The starting design was an antibody Fv modelled against the nucleoid-associated protein HNQ40_000283 from Phycisphaeraceae, with its heavy chain over a pair of loops and a neighbouring helix, and its light chain farther along that helix. Every structure and binding outcome described here is a computational prediction, not an experimental measurement.

Target: MFDQMKNLKQLAGLMGNAGEIKAKFEAMQAELENKTAEADAGAGAVRVTVNGHLRVVGVHIDPAMTTALVGSGTEADKGMVEELIASATNAAMAKAQLMIKDEMASVTGGLNLPGMDQLMGG

Starting design: VH: QVQLVQSGAEVKKPGASVKVSCKASGYTLLFEYIHWVRQAPGQGLEWIGEFTAFNGEANYNEKFKSKATMTVDTSTNTAYMELSSLRSEDTAVYYCASTYYDASGDPSSYWGQGTLVTVSS VL: DIQMTQSPSSLSASVGDRVTITCSASSSNYDFYWYQQKPGKAPKLLIYDVSRLASGVPSRFSGSGSGTDYTFTISSLQPEDIATYYCQQYLNSRWTFGQGTKVEIK

This is the structural model for those sequences.
């Protein structure tokens, strides 16, 4: 009789703990939408902002760049701007992934959960 | 193949000025910050400032704002730093440094070999 | 004003030891770097963006950050790792270096 109650108490504790962890992950995912990371390329010529859902939420191009493209931009000048945009975007994405990894580590409190490495990108 | 090559060592008297060059090859300085860093004998790294030729923006460490002048000649792809009113405390190795970003957004850090500036009476 | 405190200022360890160096910054961001400098040489980038390994750098080197505290680790010290190590943060259009940590093998 006491062994059955002990086993049920252990099972209930495990299920409650899993529900609490799930709720914390859902809250974290909601907060990540409003957290951002930034990177630039070309010494500030292009700056990209990405949120914790890996969405680009802003692109800033220095006016000197946009003036050159409108005025007398060549195919090579266009290619350079496109490369800077790609560079800044990929750098911002990489920083956002670090930010997401940090948030997930904070929520888990150091627990080793199945699939955690896949969720954090490695 | 990316390289920063600096001008040779200089010996100067107090009150003189010096201009250190830093020639970049394998990439253009037009869209990259060039940074200047000094290291006095037996001491740590001290940032002087950054410059970009793209829009002429210069950001100086306040300590060096009246001592250092940074420029870039894009036609020769060469950065310069001029130090004025030299004092014995300005004896140091001076480095130029630059960051090159590839299309994947990964930075590569490049440093010149250093230029020793000795200020002695 | 960005301030950076690196510790320890020096350490001595045996080949194979785990070595840990810390930097405390006054503000946190992800533009945080670790450099190795051997005598008479320019600094060499080891770690960028807090924890990312630069190209060609051995995997025994690693970096991490928690809040404004940043950690650099050599998992198994090798004879060629004798150098001075610097943290550096890029924030508010300025580079700020730590004071440096001289690592020696006993």
């Amino acid at each position: 009789m006491f062994d059955q109650m002990k086993n049920l108490k252990q099972l209930a504790g495990l299920m409650g703990n899993a529900g609490e962890i799930k709720a914390k992950f859902e809250a974290m995912q909601a907060e990540l939408e409003n957290k951002t990371a930034e990177a630039d390329a070309g010494a500030g010529a292009v700056r990209v902002t990405v949120n914790g859902h890996l969405r680009v939420v802003g692109v800033h191009i220095d006016p000197a760049m946009t003036t050159a493209l409108v005025g007398s931009g060549t195919e090579a000048d266009k290619g350079m701007v496109e490369e800077l945009i790609a560079s800044a975007t990929n750098a911002a994405m990489a920083k956002a992934q670090l930010m997401i990894k940090d948030e997930m580590a904070s929520v888990t409190g150091g627990l080793n959960l199945p699939g955690m490495d896949q969720l954090m990108g490695g | 193949q990316v390289q920063l090559v600096q001008s040779g060592a200089e010996v100067k008297k107090p009150g003189a000025s010096v201009k250190v060059s830093c020639k970049a090859s394998g990439y253009t300085l037009l869209f990259e910050y060039i940074h200047w860093v000094r290291q006095a004998p037996g001491q740590g790294l001290e940032w002087i400032g950054e410059f970009t030729a793209f829009n002429g923006e210069a950001n100086y460490n306040e300590k060096f704002k009246s001592k250092a002048t940074m420029t870039v000649d894009t036609s020769t792809n060469t950065a310069y730093m001029e130090l004025s009113s030299l004092r014995s405390e300005d004896t140091a190795v001076y480095y130029c440094a630059s960051t090159y970003y590839d299309a994947s957004g990964d930075p590569s850090s490049y440093w010149g070999q250093g230029t020793l500036v000795t200020v002695s009476s | 004003d960005i301030q950076m405190t690196q510790s320890p200022s020096s350490l001595s360890a045996s080949v194979g030891d785990r070595v840990t160096i810390t930097c405390s910054a006054s503000s946190s961001n992800y533009d945080f770097y670790w450099y190795q400098q051997k005598p008479g040489k320019a600094p060499k980038l080891l770690i960028y963006d807090v924890s990312r390994l630069a190209s060609g750098v051995p995997s025994r080197f690693s970096g991490s950050g928690s809040g404004t505290d940043y950690t650099f680790t050599i998992s198994s010290l090798q004879p060629e790792d004798i150098a001075t190590y610097y943290c550096q943060q890029y924030l508010n259009s300025r580079w700020t270096f730590g004071q440096g940590t001289k690592v020696e093998i006993k």

Numbering runs sequentially along each chain. H: and L: mark the antibody's heavy and light chains, and unprefixed residues belong to the target.

In CDR-H1, H:Phe31 lay against Gly42, Met65, Met80 and Leu84 and made a backbone-to-backbone hydrogen bond with Ala43, a loop residue also touched by H:Tyr33 and H:Thr52. H:Phe54, in CDR-H2, covered Ala45, Asp62, Ala64 and Met65. CDR-H3 met the helix through backbone hydrogen bonds, H:Asp102 to Ser87 and H:Ala103 to Asn90. In CDR-L1, L:Tyr30 rested on Lys95, Leu98, Met99 and Asp102, hydrogen-bonding to the last, while L:Asp31 formed a salt bridge with Lys95. This design was the initial running best.

The H:Ala103→Asp candidate was predicted to bind less avidly than the running best. Alanine had made a backbone hydrogen bond to Asn90, whereas the aspartate variant could not be placed reliably. The position lay near Glu83, so repulsion between two carboxylates was a plausible cause.

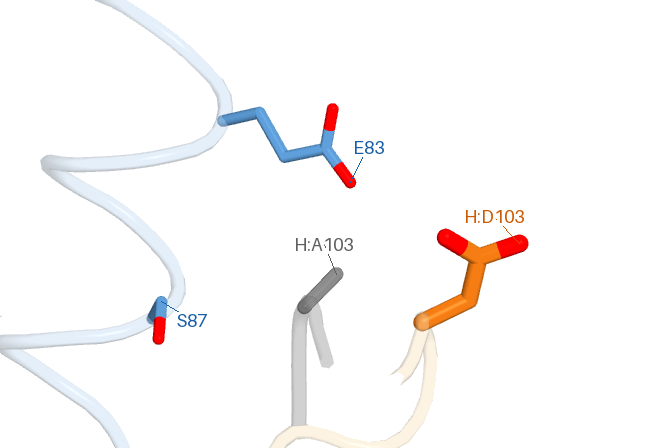
H:Ala103→Asp laid onto the earlier pose near Glu83 and Ser87, with the old side chain gray, the new one orange and target residues blue. These views use one predicted model apiece and draw its polar contacts as dashes; some don't hold up in repeat predictions, and the text doesn't count them.

Scoring of L:Asp31→Asn placed it below the running best. The aspartate had paired with Lys95, and its neutral counterpart gave no dependable pose. Because asparagine keeps nearly the same shape, the missing charge was the likeliest explanation.

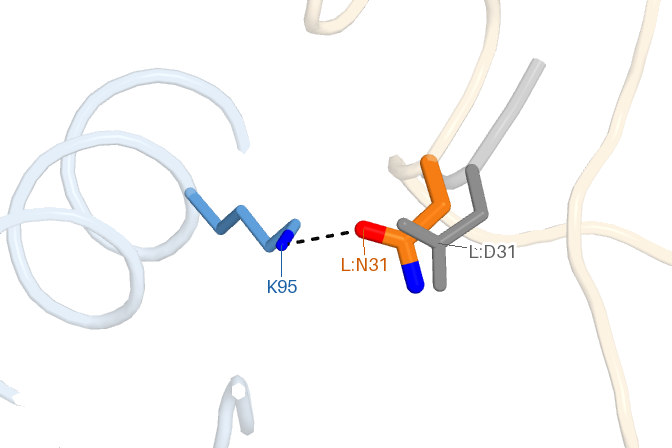
L:Asp31→Asn beside Lys95.

By the model's reckoning, H:Phe31→Met/H:Ala103→Val was a stronger binder, and it became the running best. Methionine kept Gly42, Met65 and Met80 but gave up Leu84 and, in this model, the bond to Ala43. Valine retained the backbone bond to Asn90 and added packing against Glu83, whose aliphatic stem can accommodate a small nonpolar neighbour. H:Tyr33 also gained a hydrogen bond to Asp40. Neither mutation was tested alone, so the credit could not be divided.

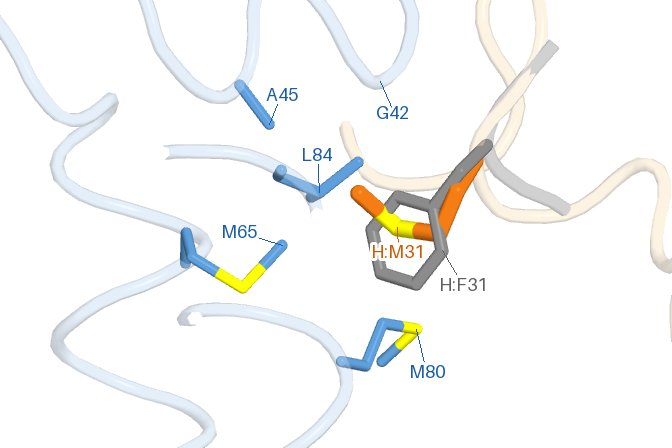
H:Phe31→Met among Gly42, Ala45, Met65, Met80 and Leu84.

H:Phe54→Met/L:Arg52→Lys was predicted to weaken binding. In the running best, the ring spanned Ala43, Gly44, Ala45, Asp62 and Ala64. Methionine held Ala45 and Ala64 and picked up Met65, losing the other three, while H:Tyr33 settled against Asp40. The lysine in CDR-L2 only grazed Ala94, as arginine had. A flexible chain may have fitted the shallow patch less well, though the light-chain change could also have contributed.

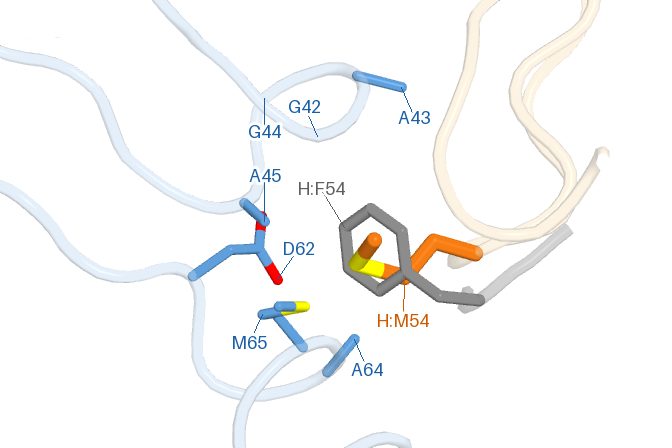
H:Phe54→Met with the Gly42 to Ala45 stretch, Asp62, Ala64 and Met65.

With H:Gly105→Gln/L:Tyr30→Val, expected affinity fell sharply, and the complex was too uncertain to read. The glycine had skimmed Ser87, Asn90 and Ala91, perhaps leaving little room for a side chain. Valine had neither tyrosine's reach across Leu98 and Met99 nor a hydroxyl to offer Asp102. Either change could have been responsible.

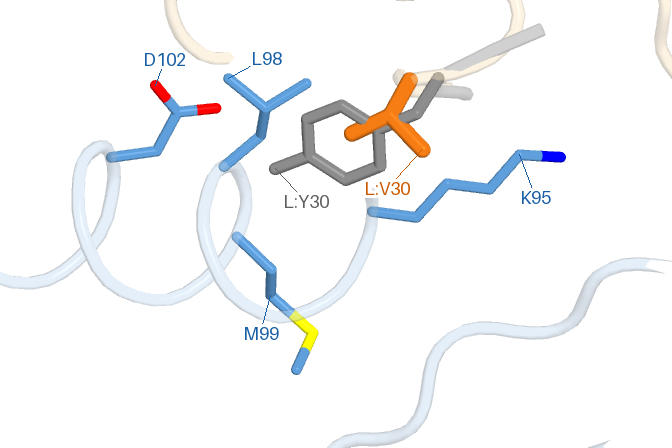
L:Tyr30→Val facing Lys95, Leu98, Met99 and Asp102.

The computed outcome for H:Phe54→Ile/H:Gly105→Gln/L:Tyr30→Pro/L:Asp49→Glu was a large loss against the running best. No credible pose emerged. The candidate removed aromatic rings from both ends of the interface, again put glutamine close to the helix, and lengthened an aspartate that had lain against Lys95. Proline may also have constrained CDR-L1, but the four effects were inseparable.

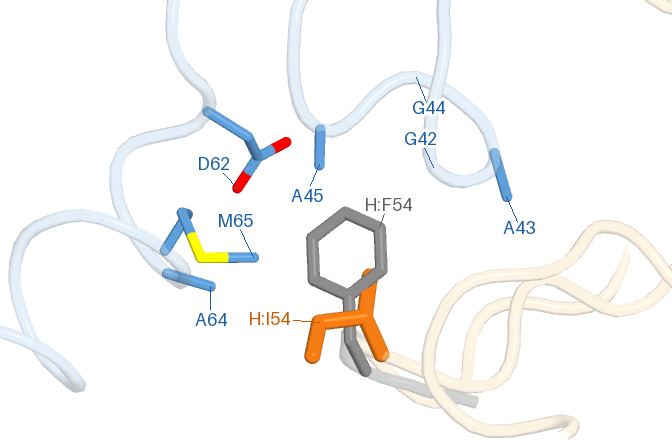
H:Phe54→Ile laid onto the earlier pose, with Gly42 to Ala45, Asp62, Ala64 and Met65.

The H:Tyr33→Ser/H:Phe54→Gln/H:Ser104→Gln/L:Tyr30→Glu candidate was expected to bind far less avidly than the running best, and its position on the target was unresolved. Serine was probably too short to replace tyrosine's contacts with Asp40 and Ala43. Glutamine put a polar group over the alanine-rich patch, and glutamate would have brought negative charge toward Asp102. H:Ser104 had only brushed Asn90. Losing three aromatic side chains together plausibly cost too much packing.

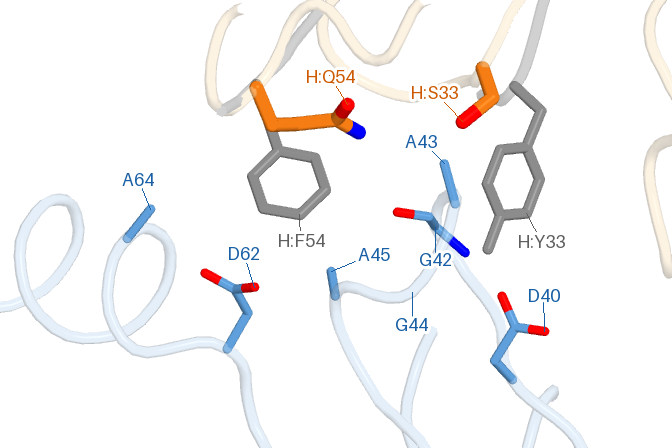
H:Phe54→Gln and H:Tyr33→Ser laid onto the earlier pose, with Asp40, Gly42 to Ala45, Asp62 and Ala64.

Scoring put H:Met31→Val/L:Tyr30→Ala far below the running best, without a trustworthy pose. Valine, shorter than either methionine or phenylalanine, may have failed to reach Met65 and Met80. Alanine removed most of the side chain that had covered Leu98 and Met99 and bonded to Asp102. Both probably left nonpolar target surface uncovered.

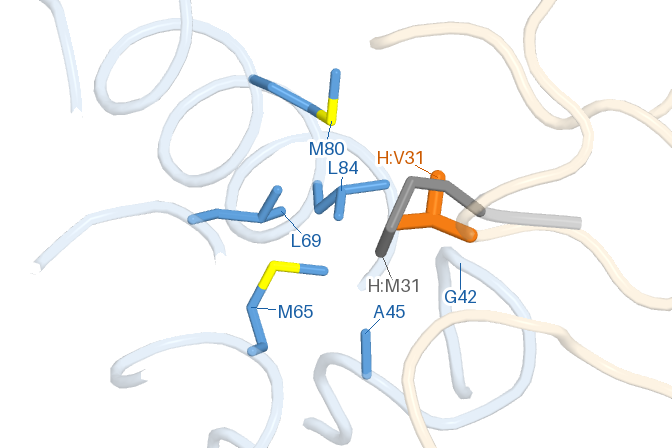
H:Met31→Val near Gly42, Ala45, Met65, Leu69, Met80 and Leu84.

The model rated L:Asp31→Glu/L:Ser51→Gly a much weaker binder and could not dock it convincingly. Glutamate preserved the charge, so the salt bridge to Lys95 may have depended on aspartate's length as well. Alternatively, glycine may have loosened CDR-L2, although the serine had made only glancing contact with Leu98.

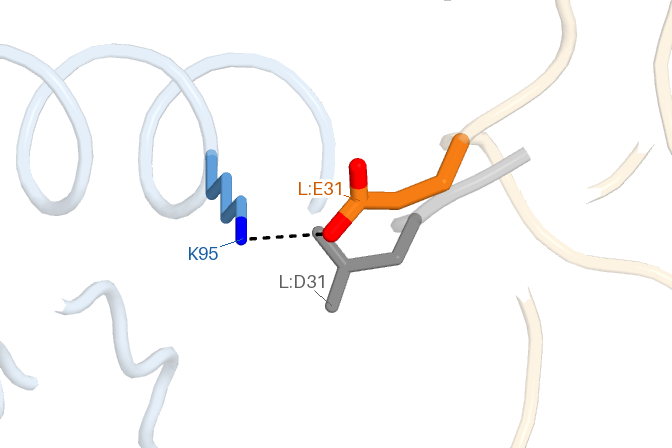
L:Asp31→Glu beside Lys95.

H:Tyr33→Ser/H:Asn55→His/H:Gly105→Asn/L:Asp31→Gly was predicted to weaken binding severely, and no reliable complex was obtained. It removed the side chains that bonded to Asp40 and Lys95. It also enlarged two residues with marginal contacts, H:Asn55 by Asp62 and Ala64, and H:Gly105 by the helix. The lost polar pairings offered a reasonable explanation, though crowding was possible too.

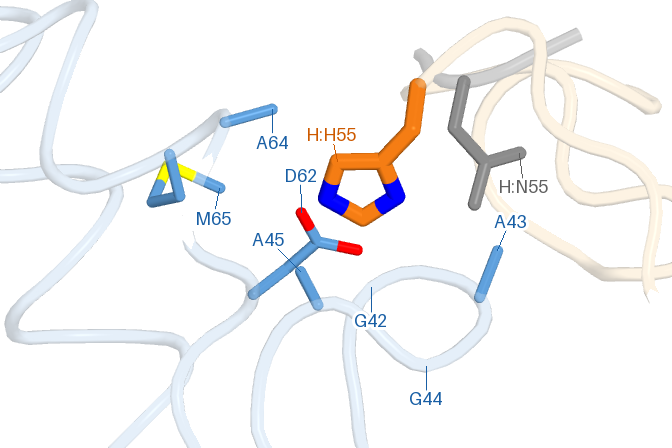
H:Asn55→His with Gly42 to Ala45, Asp62, Ala64 and Met65.

H:Tyr101→Arg improved predicted affinity and was carried into the running best. The tyrosine had made a backbone hydrogen bond to Ser87. Arginine instead hydrogen-bonded to the backbone of Asp40 and laid its side chain against Ala91. Its long stem and polar tip apparently offered enough to outweigh the nearby positive charge of Lys95.

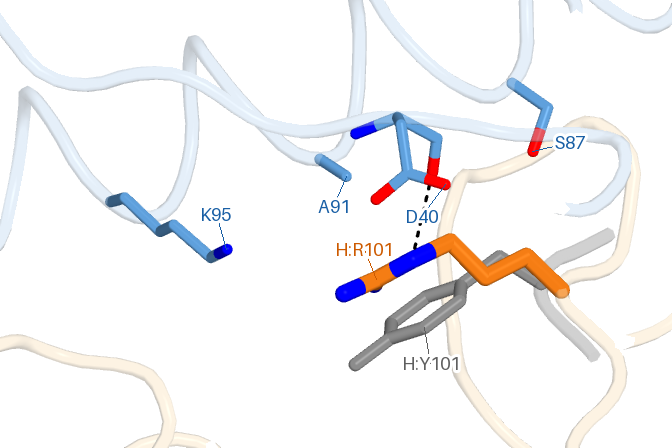
H:Tyr101→Arg among Asp40, Ser87, Ala91 and Lys95.

For H:Glu32→Met, the modelled binding outcome was a wash, and the running best stood. Both residues made only faint contact with Ala43, consistent with a position that took little part in the interface.

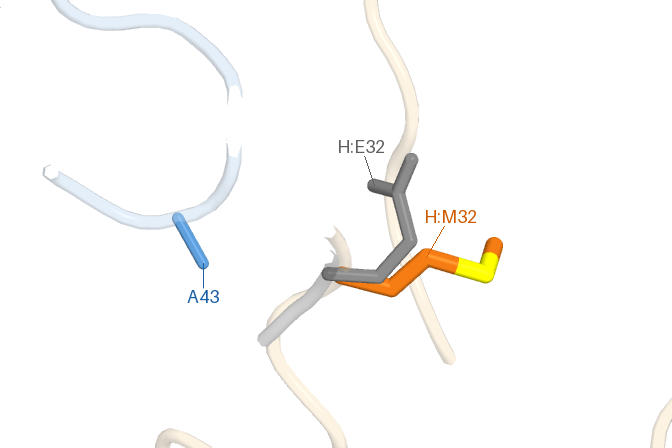
H:Glu32→Met next to Ala43.

The H:Phe54→Leu candidate was predicted to bind about as well as the running best, and was not retained. Leucine lost Ala43 and Gly44 but kept Ala45, Asp62 and Ala64. An aromatic ring therefore seemed dispensable if a suitably shaped hydrophobic side chain covered those three. The earlier methionine had missed Asp62, although that candidate carried a second mutation.

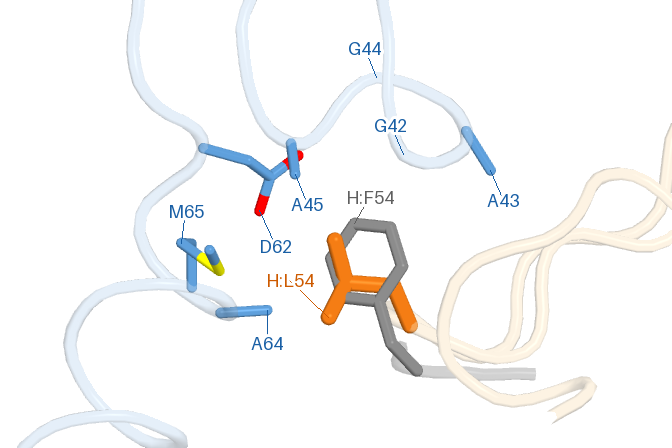
H:Phe54→Leu with Gly42 to Ala45, Asp62, Ala64 and Met65.

Scoring of H:Met31→Phe/H:Glu32→Met/H:Pro107→Tyr/L:Arg52→Phe placed it above the running best, which it replaced. The restored H:Phe31 regained Leu84 and kept methionine's contacts, including the backbone bond to Ala43 seen in the preceding model. L:Phe52 sat against Ala94, which arginine had hardly reached. H:Met32 stayed peripheral, and neither residue at H:107 made a consistent target contact. Elsewhere, H:Thr52 gained packing with Ala43, L:Asp49 with Lys95 and L:Val50 with Leu98, while L:Tyr30 lost its packing on Asp102 but kept the hydrogen bond. Fuller nonpolar coverage probably helped, but no single mutation could be credited.

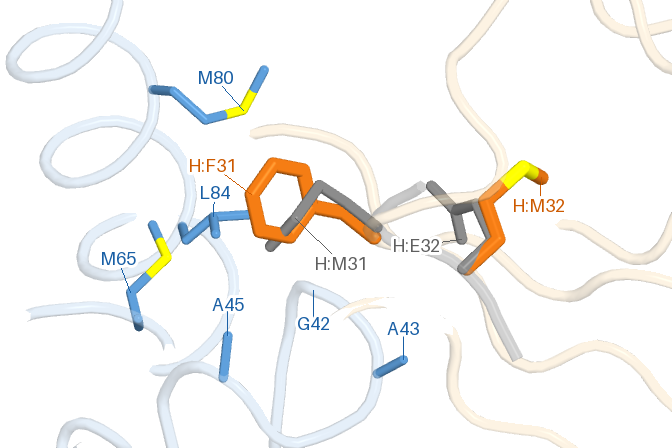
H:Met31→Phe and H:Glu32→Met with Gly42, Ala43, Ala45, Met65, Met80 and Leu84.

That candidate was the best overall, with a confidently modelled interface and predicted binding far better than at the start. Its net changes were H:Glu32→Met/H:Tyr101→Arg/H:Ala103→Val/H:Pro107→Tyr/L:Arg52→Phe. In this complex, H:Arg101 still lay on Ala91, but its hydrogen bond was a backbone one to Ser87, so the Asp40 link was not a constant feature.

Final design: VH: QVQLVQSGAEVKKPGASVKVSCKASGYTLLFMYIHWVRQAPGQGLEWIGEFTAFNGEANYNEKFKSKATMTVDTSTNTAYMELSSLRSEDTAVYYCASTYRDVSGDYSSYWGQGTLVTVSS VL: DIQMTQSPSSLSASVGDRVTITCSASSSNYDFYWYQQKPGKAPKLLIYDVSFLASGVPSRFSGSGSGTDYTFTISSLQPEDIATYYCQQYLNSRWTFGQGTKVEIK

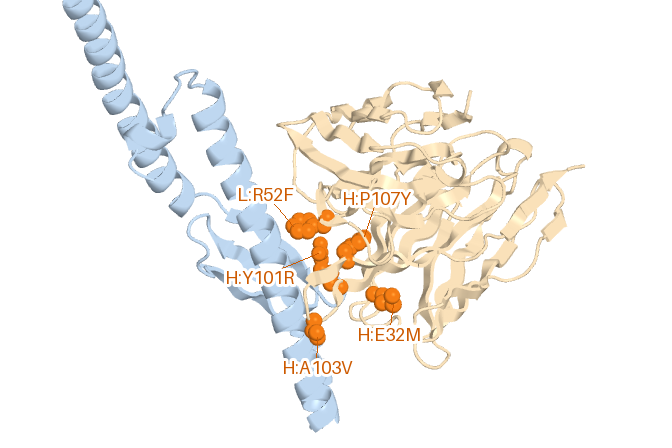
The whole final complex, with the target pale blue, the binder pale orange and side chains that differ from the start as orange spheres.

For this target, the predictions favored hydrophobic cover at both ends of the site. At one end, that meant phenylalanine or methionine at H:31 against Met65 and Met80, and phenylalanine or leucine at H:54 over Ala45, Asp62 and Ala64. At the other, it meant tyrosine at L:30 across Leu98 and Met99, bonded to Asp102, with L:Phe52 on Ala94 a possible addition. Between them, the favored designs had H:Tyr33 at Asp40, L:Asp31 at Lys95, arginine at H:101, and a small nonpolar residue at H:103, with CDR-H3 making backbone bonds to Ser87 and Asn90.

The clearest things to avoid were an acid at H:103, near Glu83, and neutralizing L:Asp31. Replacing L:Tyr30 or H:Tyr33, shortening H:31 to valine, lengthening L:Asp31 or enlarging H:Gly105 also accompanied large predicted losses, but always alongside other mutations, so those cautions were less certain.